Q: A tryptophan in one helix is the landmark of this site on bacterial 2-C-methyl-D-erythritol 4-phosphate cytidylyltransferase, and the binder is a nanobody.

The target sequence is MGRSTKKQFLSIGSKPILAYTLDVFDSINRVDRIILVIPRGWKRYCQKEIIEKYRYRKEIEIISGGARRQDSVACGLALVSSDYEIVIIHDGVRPFVTRRMVIESIARARKFGACVVAVPVSDTVKMVNSRGVIERTLPRECLWRVQTPQTFRFSLIKKAYAKALKDKFYGTDDAQLVERMNKPVKVISGDYRNIKITTKEDLILAETLLSGVAER

The nanobody starts as QVQLVESGGGLVQAGGSLRLSCAASGRNVSFLLLGWFRQAPGKERDIVAAIFLIGDTTYYADSVKGRFTISRDNAKNTVYLQMNSLKPEDTAVYYCNANYVYDGDSDFLDSWGQGTQVTVSS

This is the structural model for those sequences.
């Protein structure tokens, strides 16, 4: 993965990707506070061109992140007071998250401690060796593609991040940090439209999804 | 990776002007965002101006609006920051930043220059 990119500030339709993502979380009564972790140097832009311009109702705190995604999440977690029970970790570049995903995630994390939004793998998945040769086909019916939100009891995710820091471990997502403590993580059905916008092709798809071409 | 090299910094008296240049090295790239940031001693790095090539818009921080102009020369892969009516508060290291993608590639990439010092004396 390259260095942190500013993809969330790129526009689709009429406004920045991040603004669409914030619309969803701002609309949910059960979300009390938003901590927005932004690449260094972008705080004033974000405050002026996103927060003030789109006039969100909820308390939004903007902070600068770290070198990696896990470091940026750690920065945000450090600001969470013990008064909060549930933490939702979400990619700012997933603007098509639904209210159902968030609301269900809160309920499941309260009940089970941790959950992630995911979709079943649709393509056959192969394990390939360093020489580019297929070693085996994985059992697709047991495989899921993980998305965000990833939602946790605060006490649990705080311990997971502390352990990862002590062990100098970097995971591929937040759930992995909980898994390494031998704690269960539940799966919630996501949506194939809940894409992470990371490529030029994703921008084109996002424009189509936003226009509602499939809903005439 | 795209390399960015800033030039044009230096010492100037208040009220003066400087023009910063940022040369982008690299072929077969499409730029998505080109920007200038600055960092004064003891302060966080902060955006000064940016060109969003998608949507063809520009942004200026309130502290520089009307005094600074960002522009681009596509033929030379160079981005400029014209700084007029300079104030001592503009003293900082100025950094160039680009977001881009290589032709035929899908992943967005990010590059920073090494910075150029601007010092505005009273």
């Amino acid at each position: 993965m390259g260095r942190s990119t500013k993809k969330q500030f790129l526009s689709i339709g009429s406004k920045p990707i991040l603004a669409y993502t914030l619309d969803v979380f701002d609309s949910i009564n059960r979300v009390d506070r938003i901590i927005l972790v932004i690449p260094r140097g972008w705080k004033r832009y974000c405050q002026k061109e996103i927060i003030e311009k789109y006039r969100y109702r909820k308390e939004i705190e903007i902070i600068s992140g770290g070198a990696r995604r896990q470091d940026s999440v750690a920065c945000g977690l450090a600001l969470v007071s013990s008064d909060y029970e549930i933490v939702i970790i979400h990619d700012g570049v997933r603007p098509f998250v639904t209210r159902r995903m968030v609301i269900e995630s809160i309920a499941r994390a309260r009940k089970f401690g941790a959950c992630v939004v995911a979709v079943p793998v649709s393509d056959t998945v192969k394990m390939v060796n360093s020489r580019g040769v297929i070693e085996r086909t994985l059992p697709r019916e047991c495989l899921w593609r993980v998305q965000t939100p990833q939602t946790f009891r605060f006490s649990l995710i705080k311990k997971a991040y502390a352990k990862a820091l002590k062990d100098k471990f970097y995971g591929t997502d937040d759930a992995q940090l909980v898994e390494r403590m031998n704690k269960p993580v539940k799966v919630i059905s996501g949506d194939y439209r809940n894409i992470k916008i990371t490529t030029k092709e994703d921008l084109i798809l996002a424009e189509t999804l936003l226009s509602g071409v499939a809903e005439r | 990776q795209v390399q960015l090299v800033e030039s044009g910094g230096g010492l100037v008296q208040a009220g003066g002007s400087l023009r910063l240049s940022c040369a982008a090295s690299g072929r077969n790239v499409s730029f998505l965002l080109l920007g200038w940031f600055r960092q004064a001693p003891g302060k966080e790095r902060d955006i000064v101006a940016a060109i969003f090539l998608i949507g063809d818009t520009t942004y200026y921080a309130d502290s520089v609006k009307g005094r600074f102009t960002i522009s681009r020369d596509n033929a030379k892969n160079t981005v400029y920051l014209q700084m007029n009516s300079l104030k001592p508060e503009d003293t900082a290291v100025y950094y160039c930043n680009a977001n881009y993608v290589y032709d035929g590639d899908s992943d967005f990439l990010d590059s920073w220059g090494q910075g150029t010092q601007v010092t505005v004396s009273s």

How do they meet?

A: All structures and binding effects here are computed predictions, not measurements. Numbering is sequential along each chain, without an antibody scheme. The binder's L33, F37, I47 and F52 surround that tryptophan, the target's W42, while CDR3 reaches the target's K6, K7 and the stretch from T198 to L203. Each variant is compared with the baseline, the best design so far.

Q: What does S106E do in the binder's CDR3?

A: The predicted effect is negative. S106 touches the target's T199 and hydrogen-bonds to E201 and the K200 backbone. With glutamate, no reliable pose emerges, perhaps because it brings a like charge toward E201.

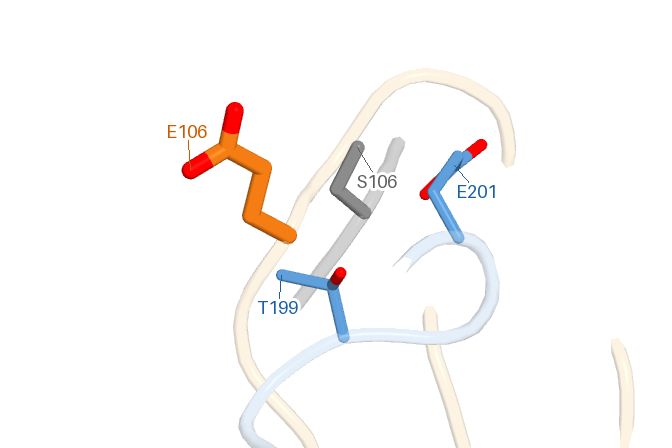
S106E near the target's T199 and E201, with the old side chain gray, the new one orange and target residues blue. Dashes in these pictures mark polar contacts in a single prediction; only those that persist from model to model count as bonds in the text.

Q: And F108W, in the same loop?

A: Strongly negative, by prediction. F108 nestles among the target's K7, T198, T199, K200 and L203. The variant cannot be placed with confidence, suggesting that tryptophan is too bulky here.

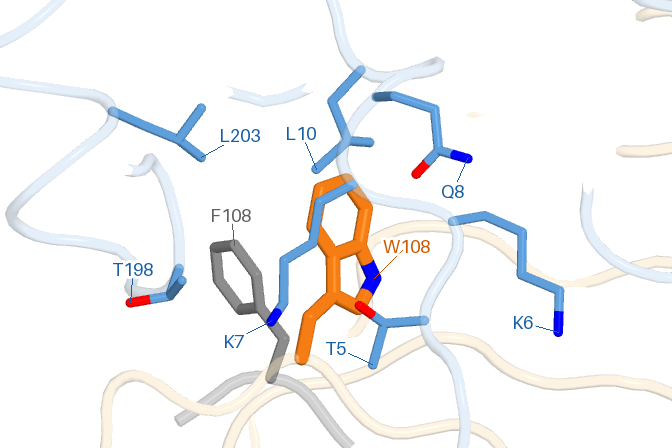
F108W laid onto the earlier pose, near the target's K7, L10, T198 and L203.

Q: What about F52L in CDR2, together with S106D?

A: The pair has a large negative predicted effect. F52's ring lies against the target's W42 and Y45, and S106 bonds to E201. The variant has no dependable pose, and either substitution could be responsible.

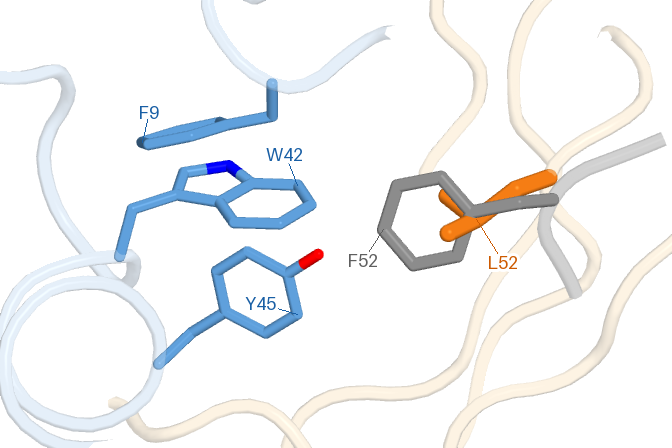
F52L beside the target's F9, W42 and Y45.

Q: How does F52I fare alone?

A: Its predicted effect is strongly negative, and the pose is uncertain. Branched isoleucine probably cannot replace a flat ring against the target's W42 and Y45.

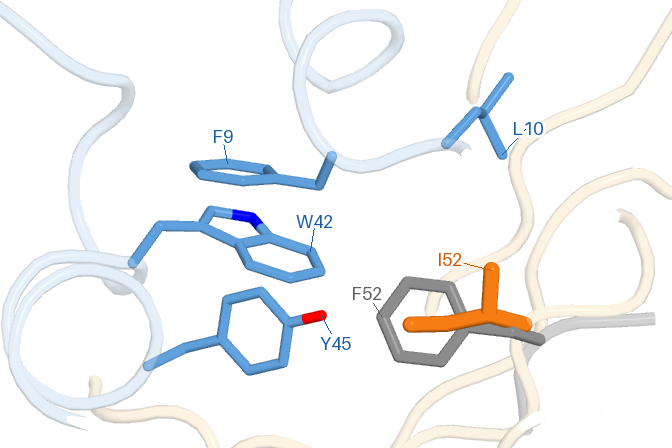
F52I with the target's F9, L10, W42 and Y45.

Q: What happens with I54L, also in CDR2?

A: The prediction is strongly negative, with no trustworthy pose. I54 only grazes the target's S11 and L203, so its contacts do not explain the size of the loss.

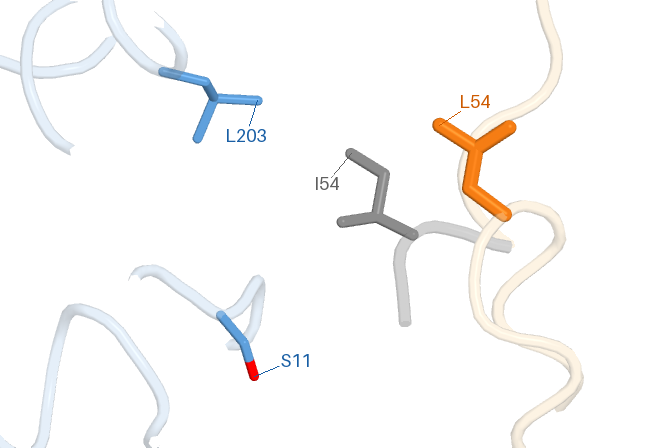
I54L laid onto the earlier pose, near the target's S11 and L203.

Q: And N99D in CDR3?

A: The predicted effect is large and positive. Asparagine simply rests against the target's K6, whereas aspartate forms a salt bridge with it and a hydrogen bond to S4. Adding the complementary charge at nearly the same size probably explains the gain. D99 joins the baseline.

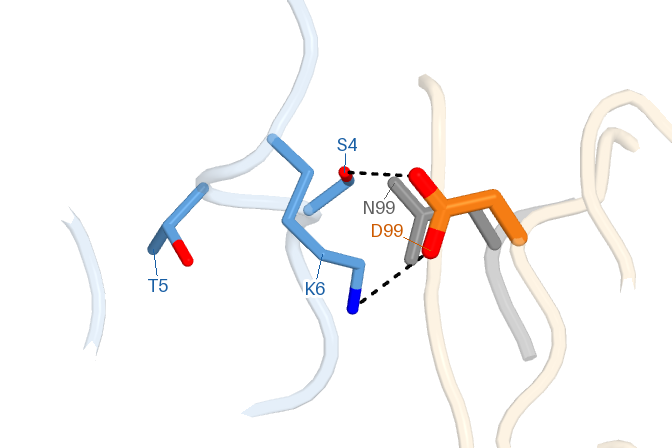
N99D beside the target's S4, T5 and K6.

Q: What does F52M do?

A: It has a strongly negative predicted effect. Methionine still touches the target's W42 and Y45, so contact alone seems insufficient. As with isoleucine, the missing aromatic face may be what matters.

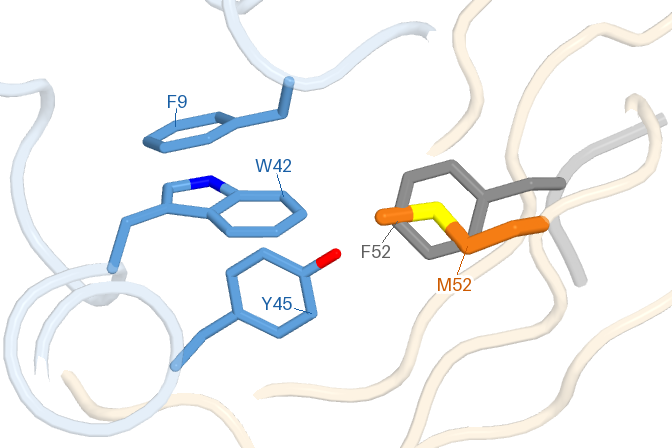
F52M with the target's F9, W42 and Y45.

Q: How about S106R with F108V?

A: Together their predicted effect is negative. R106 stays against the target's T199 but loses serine's hydrogen bond to E201, despite the opposite charge. V108 retains only K7 of phenylalanine's partners, and the binder's D110 loses its backbone bond to the target's G2. The cost cannot be split between the substitutions.

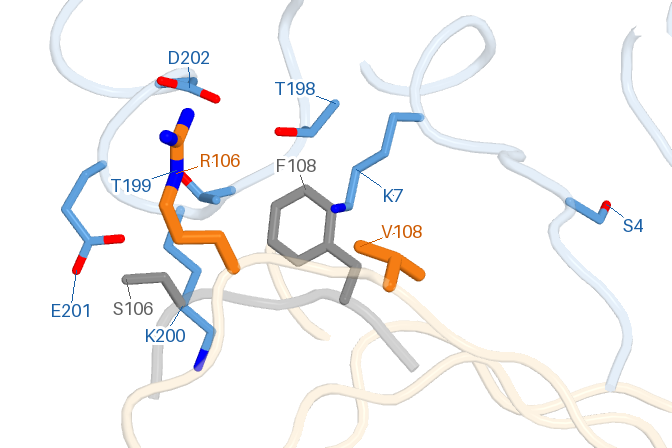
S106R and F108V near the target's S4, K7 and T198 through D202.

Q: And F108S by itself?

A: It is predicted to be negative. Serine hydrogen-bonds to the target's K7 but gives up the backbone bond to S4 and the packing with L10, T198 to K200 and L203. A small polar group apparently cannot make up for the ring.

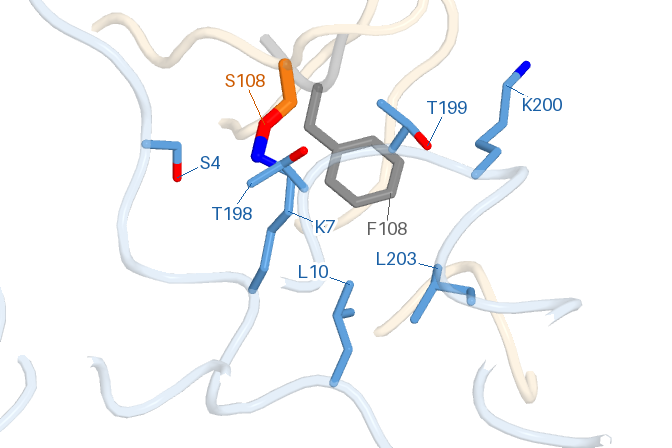
F108S among the target's S4, K7, L10, T198 to K200 and L203.

Q: What comes of V101L in CDR3?

A: A negative effect is predicted. Valine just brushes the target's K200, while leucine presses against it. Closer contact brings no benefit, and the contacts do not show why.

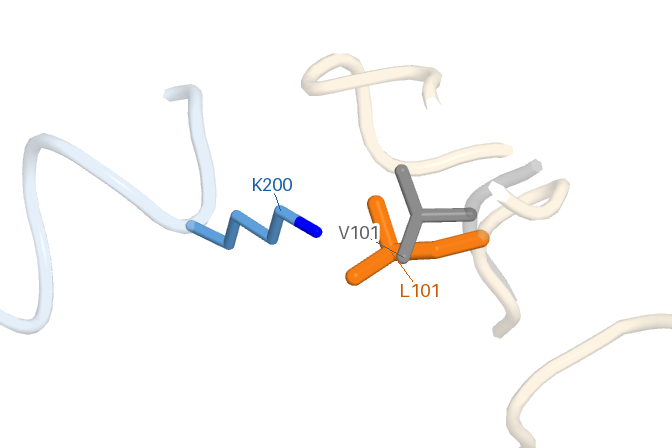
V101L next to the target's K200.

Q: What about I54R?

A: Here the predicted effect is positive. Where isoleucine makes only glancing contact, arginine lies along the target's L203, hydrogen-bonds to the S11 backbone and forms a salt bridge with E207. Its length and charged tip seem to reach partners that isoleucine and leucine cannot engage. The binder's D105 also gains a backbone hydrogen bond to the target's K200, and R54 is carried forward.

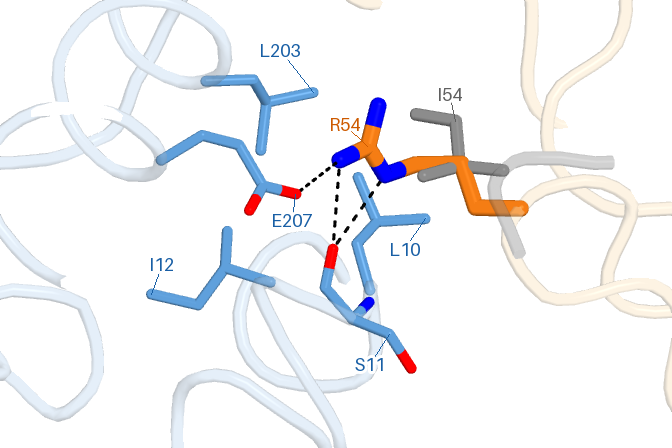
I54R with the target's L10, S11, I12, L203 and E207.

Q: How does F108V do on its own?

A: The predicted effect is negative. Valine keeps the backbone bond to the target's S4 and touches K7 and T199, but loses L10, T198, K200 and L203. It is probably too short to fill the space.

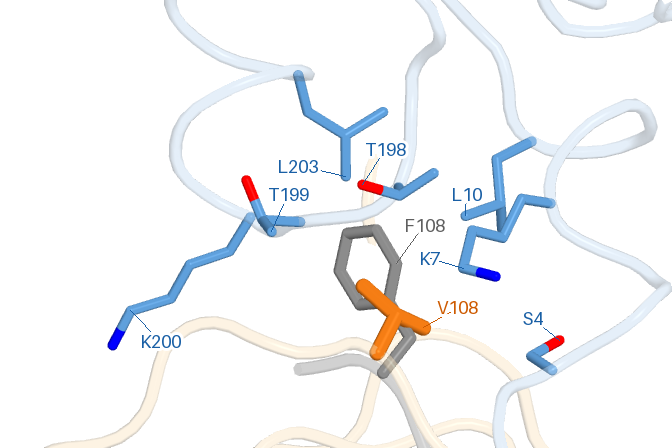
F108V among the target's S4, K7, L10, T198 to K200 and L203.

Q: And F108L combined with D110N, both in CDR3?

A: The combination is negative in the prediction. Leucine preserves most of the ring's contacts, but asparagine loses aspartate's salt bridge to the target's K6 and its backbone bond to G2. The binder's R54 also lets go of the target's S11 and L203. Neither substitution can be singled out.

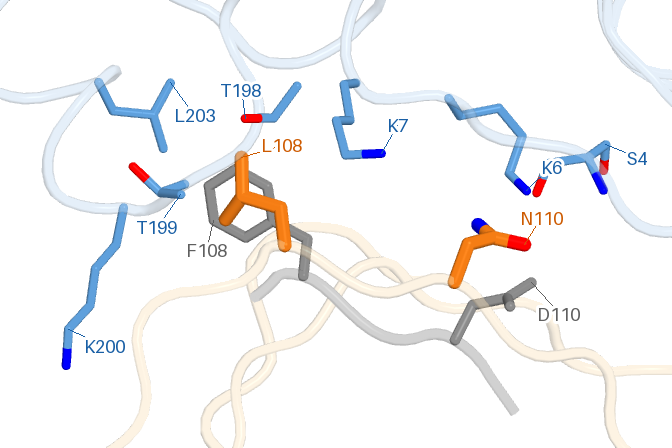
F108L and D110N near the target's S4, K6, K7, T198 to K200 and L203.

Q: What does F108Y give?

A: A negative predicted effect. Tyrosine keeps most of the packing and adds a hydrogen bond to the target's K200 backbone, but loses touch with L10, as does the binder's L32. The hydroxyl may crowd a space that phenylalanine already fits.

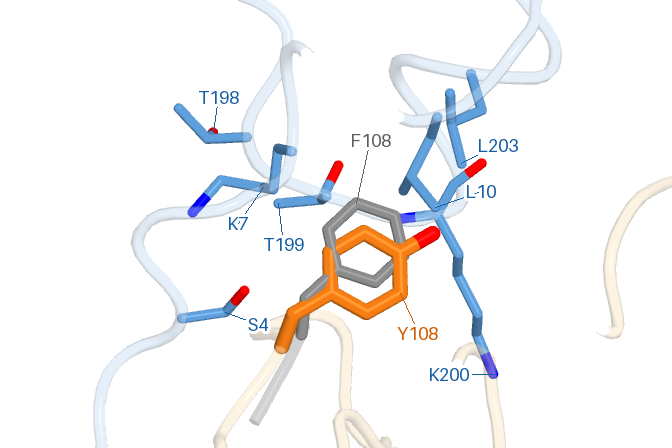
F108Y among the target's S4, K7, L10, T198 to K200 and L203.

Q: What about G55E in CDR2 with D105E in CDR3?

A: Their joint predicted effect is positive. G55 has no lasting target contact, whereas E55 rests on the target's S11 and hydrogen-bonds to its backbone. E105 keeps D105's backbone bond to K200. Elsewhere, the binder's L33 and F52 gain the target's K6 and F9 respectively, while L32 and F108 lose L10. The S11 contact may help, but neither substitution is tested alone. Both enter the baseline.

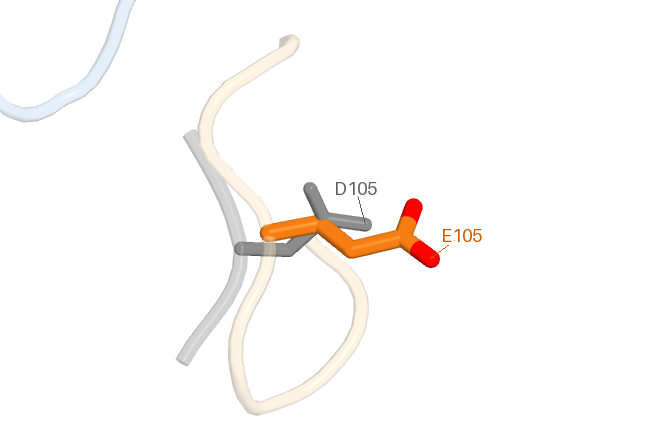
D105E, with no target residue close enough to be drawn.

Q: And R54I together with D110L?

A: The predicted effect is large and negative. I54 loses arginine's bonds to the target's S11 and E207, and L110 loses aspartate's hold on G2, S4 and K6. The pose shifts, and the binder's D99 also parts from the target's K6. Removing charged anchors from both loops plausibly explains this, though their shares are unknown.

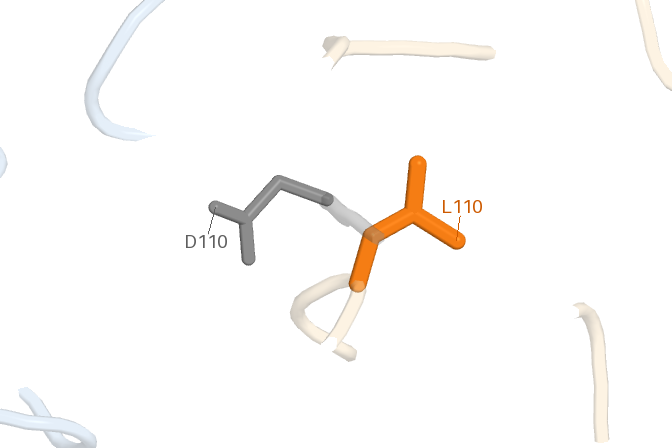
D110L, with the old binder laid onto the new pose and no target residue close enough to be drawn.

Q: What does L109E do in CDR3?

A: The predicted effect is about neutral. Leucine leans on the target's G2 and R3, while glutamate only skims R3 and S4 and forms no salt bridge. That packing seems to matter little, and the baseline keeps L109.

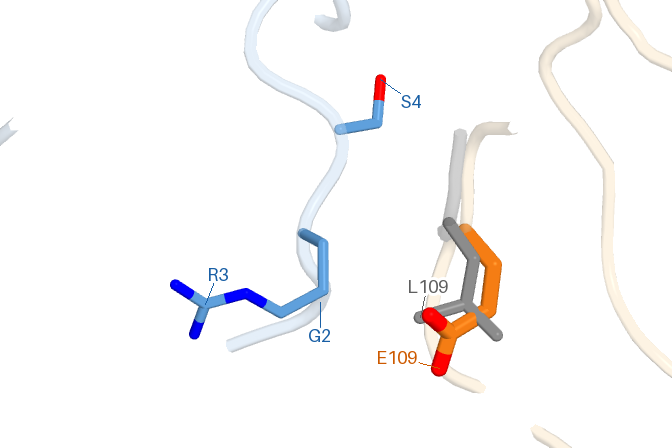
L109E near the target's G2, R3 and S4.

Q: Which design comes out best overall?

A: The one carrying I54R, G55E, N99D and D105E. It has a confidently modelled interface and a large positive predicted effect relative to the start.

Its sequence is QVQLVESGGGLVQAGGSLRLSCAASGRNVSFLLLGWFRQAPGKERDIVAAIFLREDTTYYADSVKGRFTISRDNAKNTVYLQMNSLKPEDTAVYYCNADYVYDGESDFLDSWGQGTQVTVSS

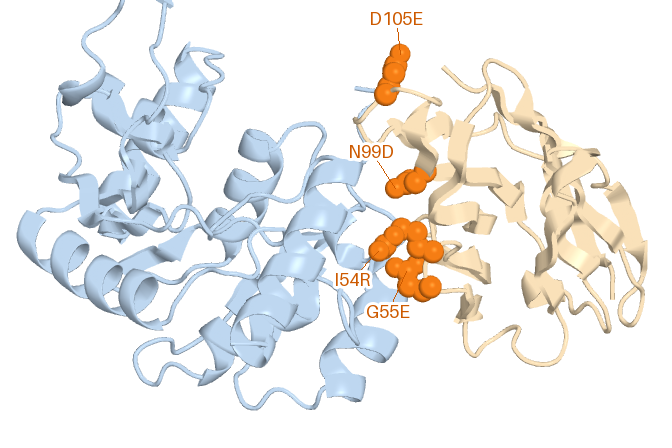
The whole final complex, with the target pale blue, the binder pale orange and side chains that differ from the start as orange spheres.

Q: So what does this target want from a binder?

A: The predictions favor phenylalanine at two binder positions: 52, against the target's F9, W42 and Y45, and 108, between K7 and the T198 to L203 stretch. They favor aspartate at 99 for the target's K6, and arginine at 54 to reach S11 and E207. D110, which also pairs with K6, and the E55 and E105 pair look worth keeping, though their individual contributions are unresolved. Small serine suits 106, beside the target's E201, and valine beats leucine at 101, while 109 tolerates glutamate.

The binder's framework adds packing around the target's W42 through F37 and I47, and salt bridges from D46 and D62 to the target's R44 and K48, none of them varied here.

The predictions argue against non-aromatic side chains at 52, leucine at 54, charged residues at 106, and smaller, larger or more polar replacements for F108.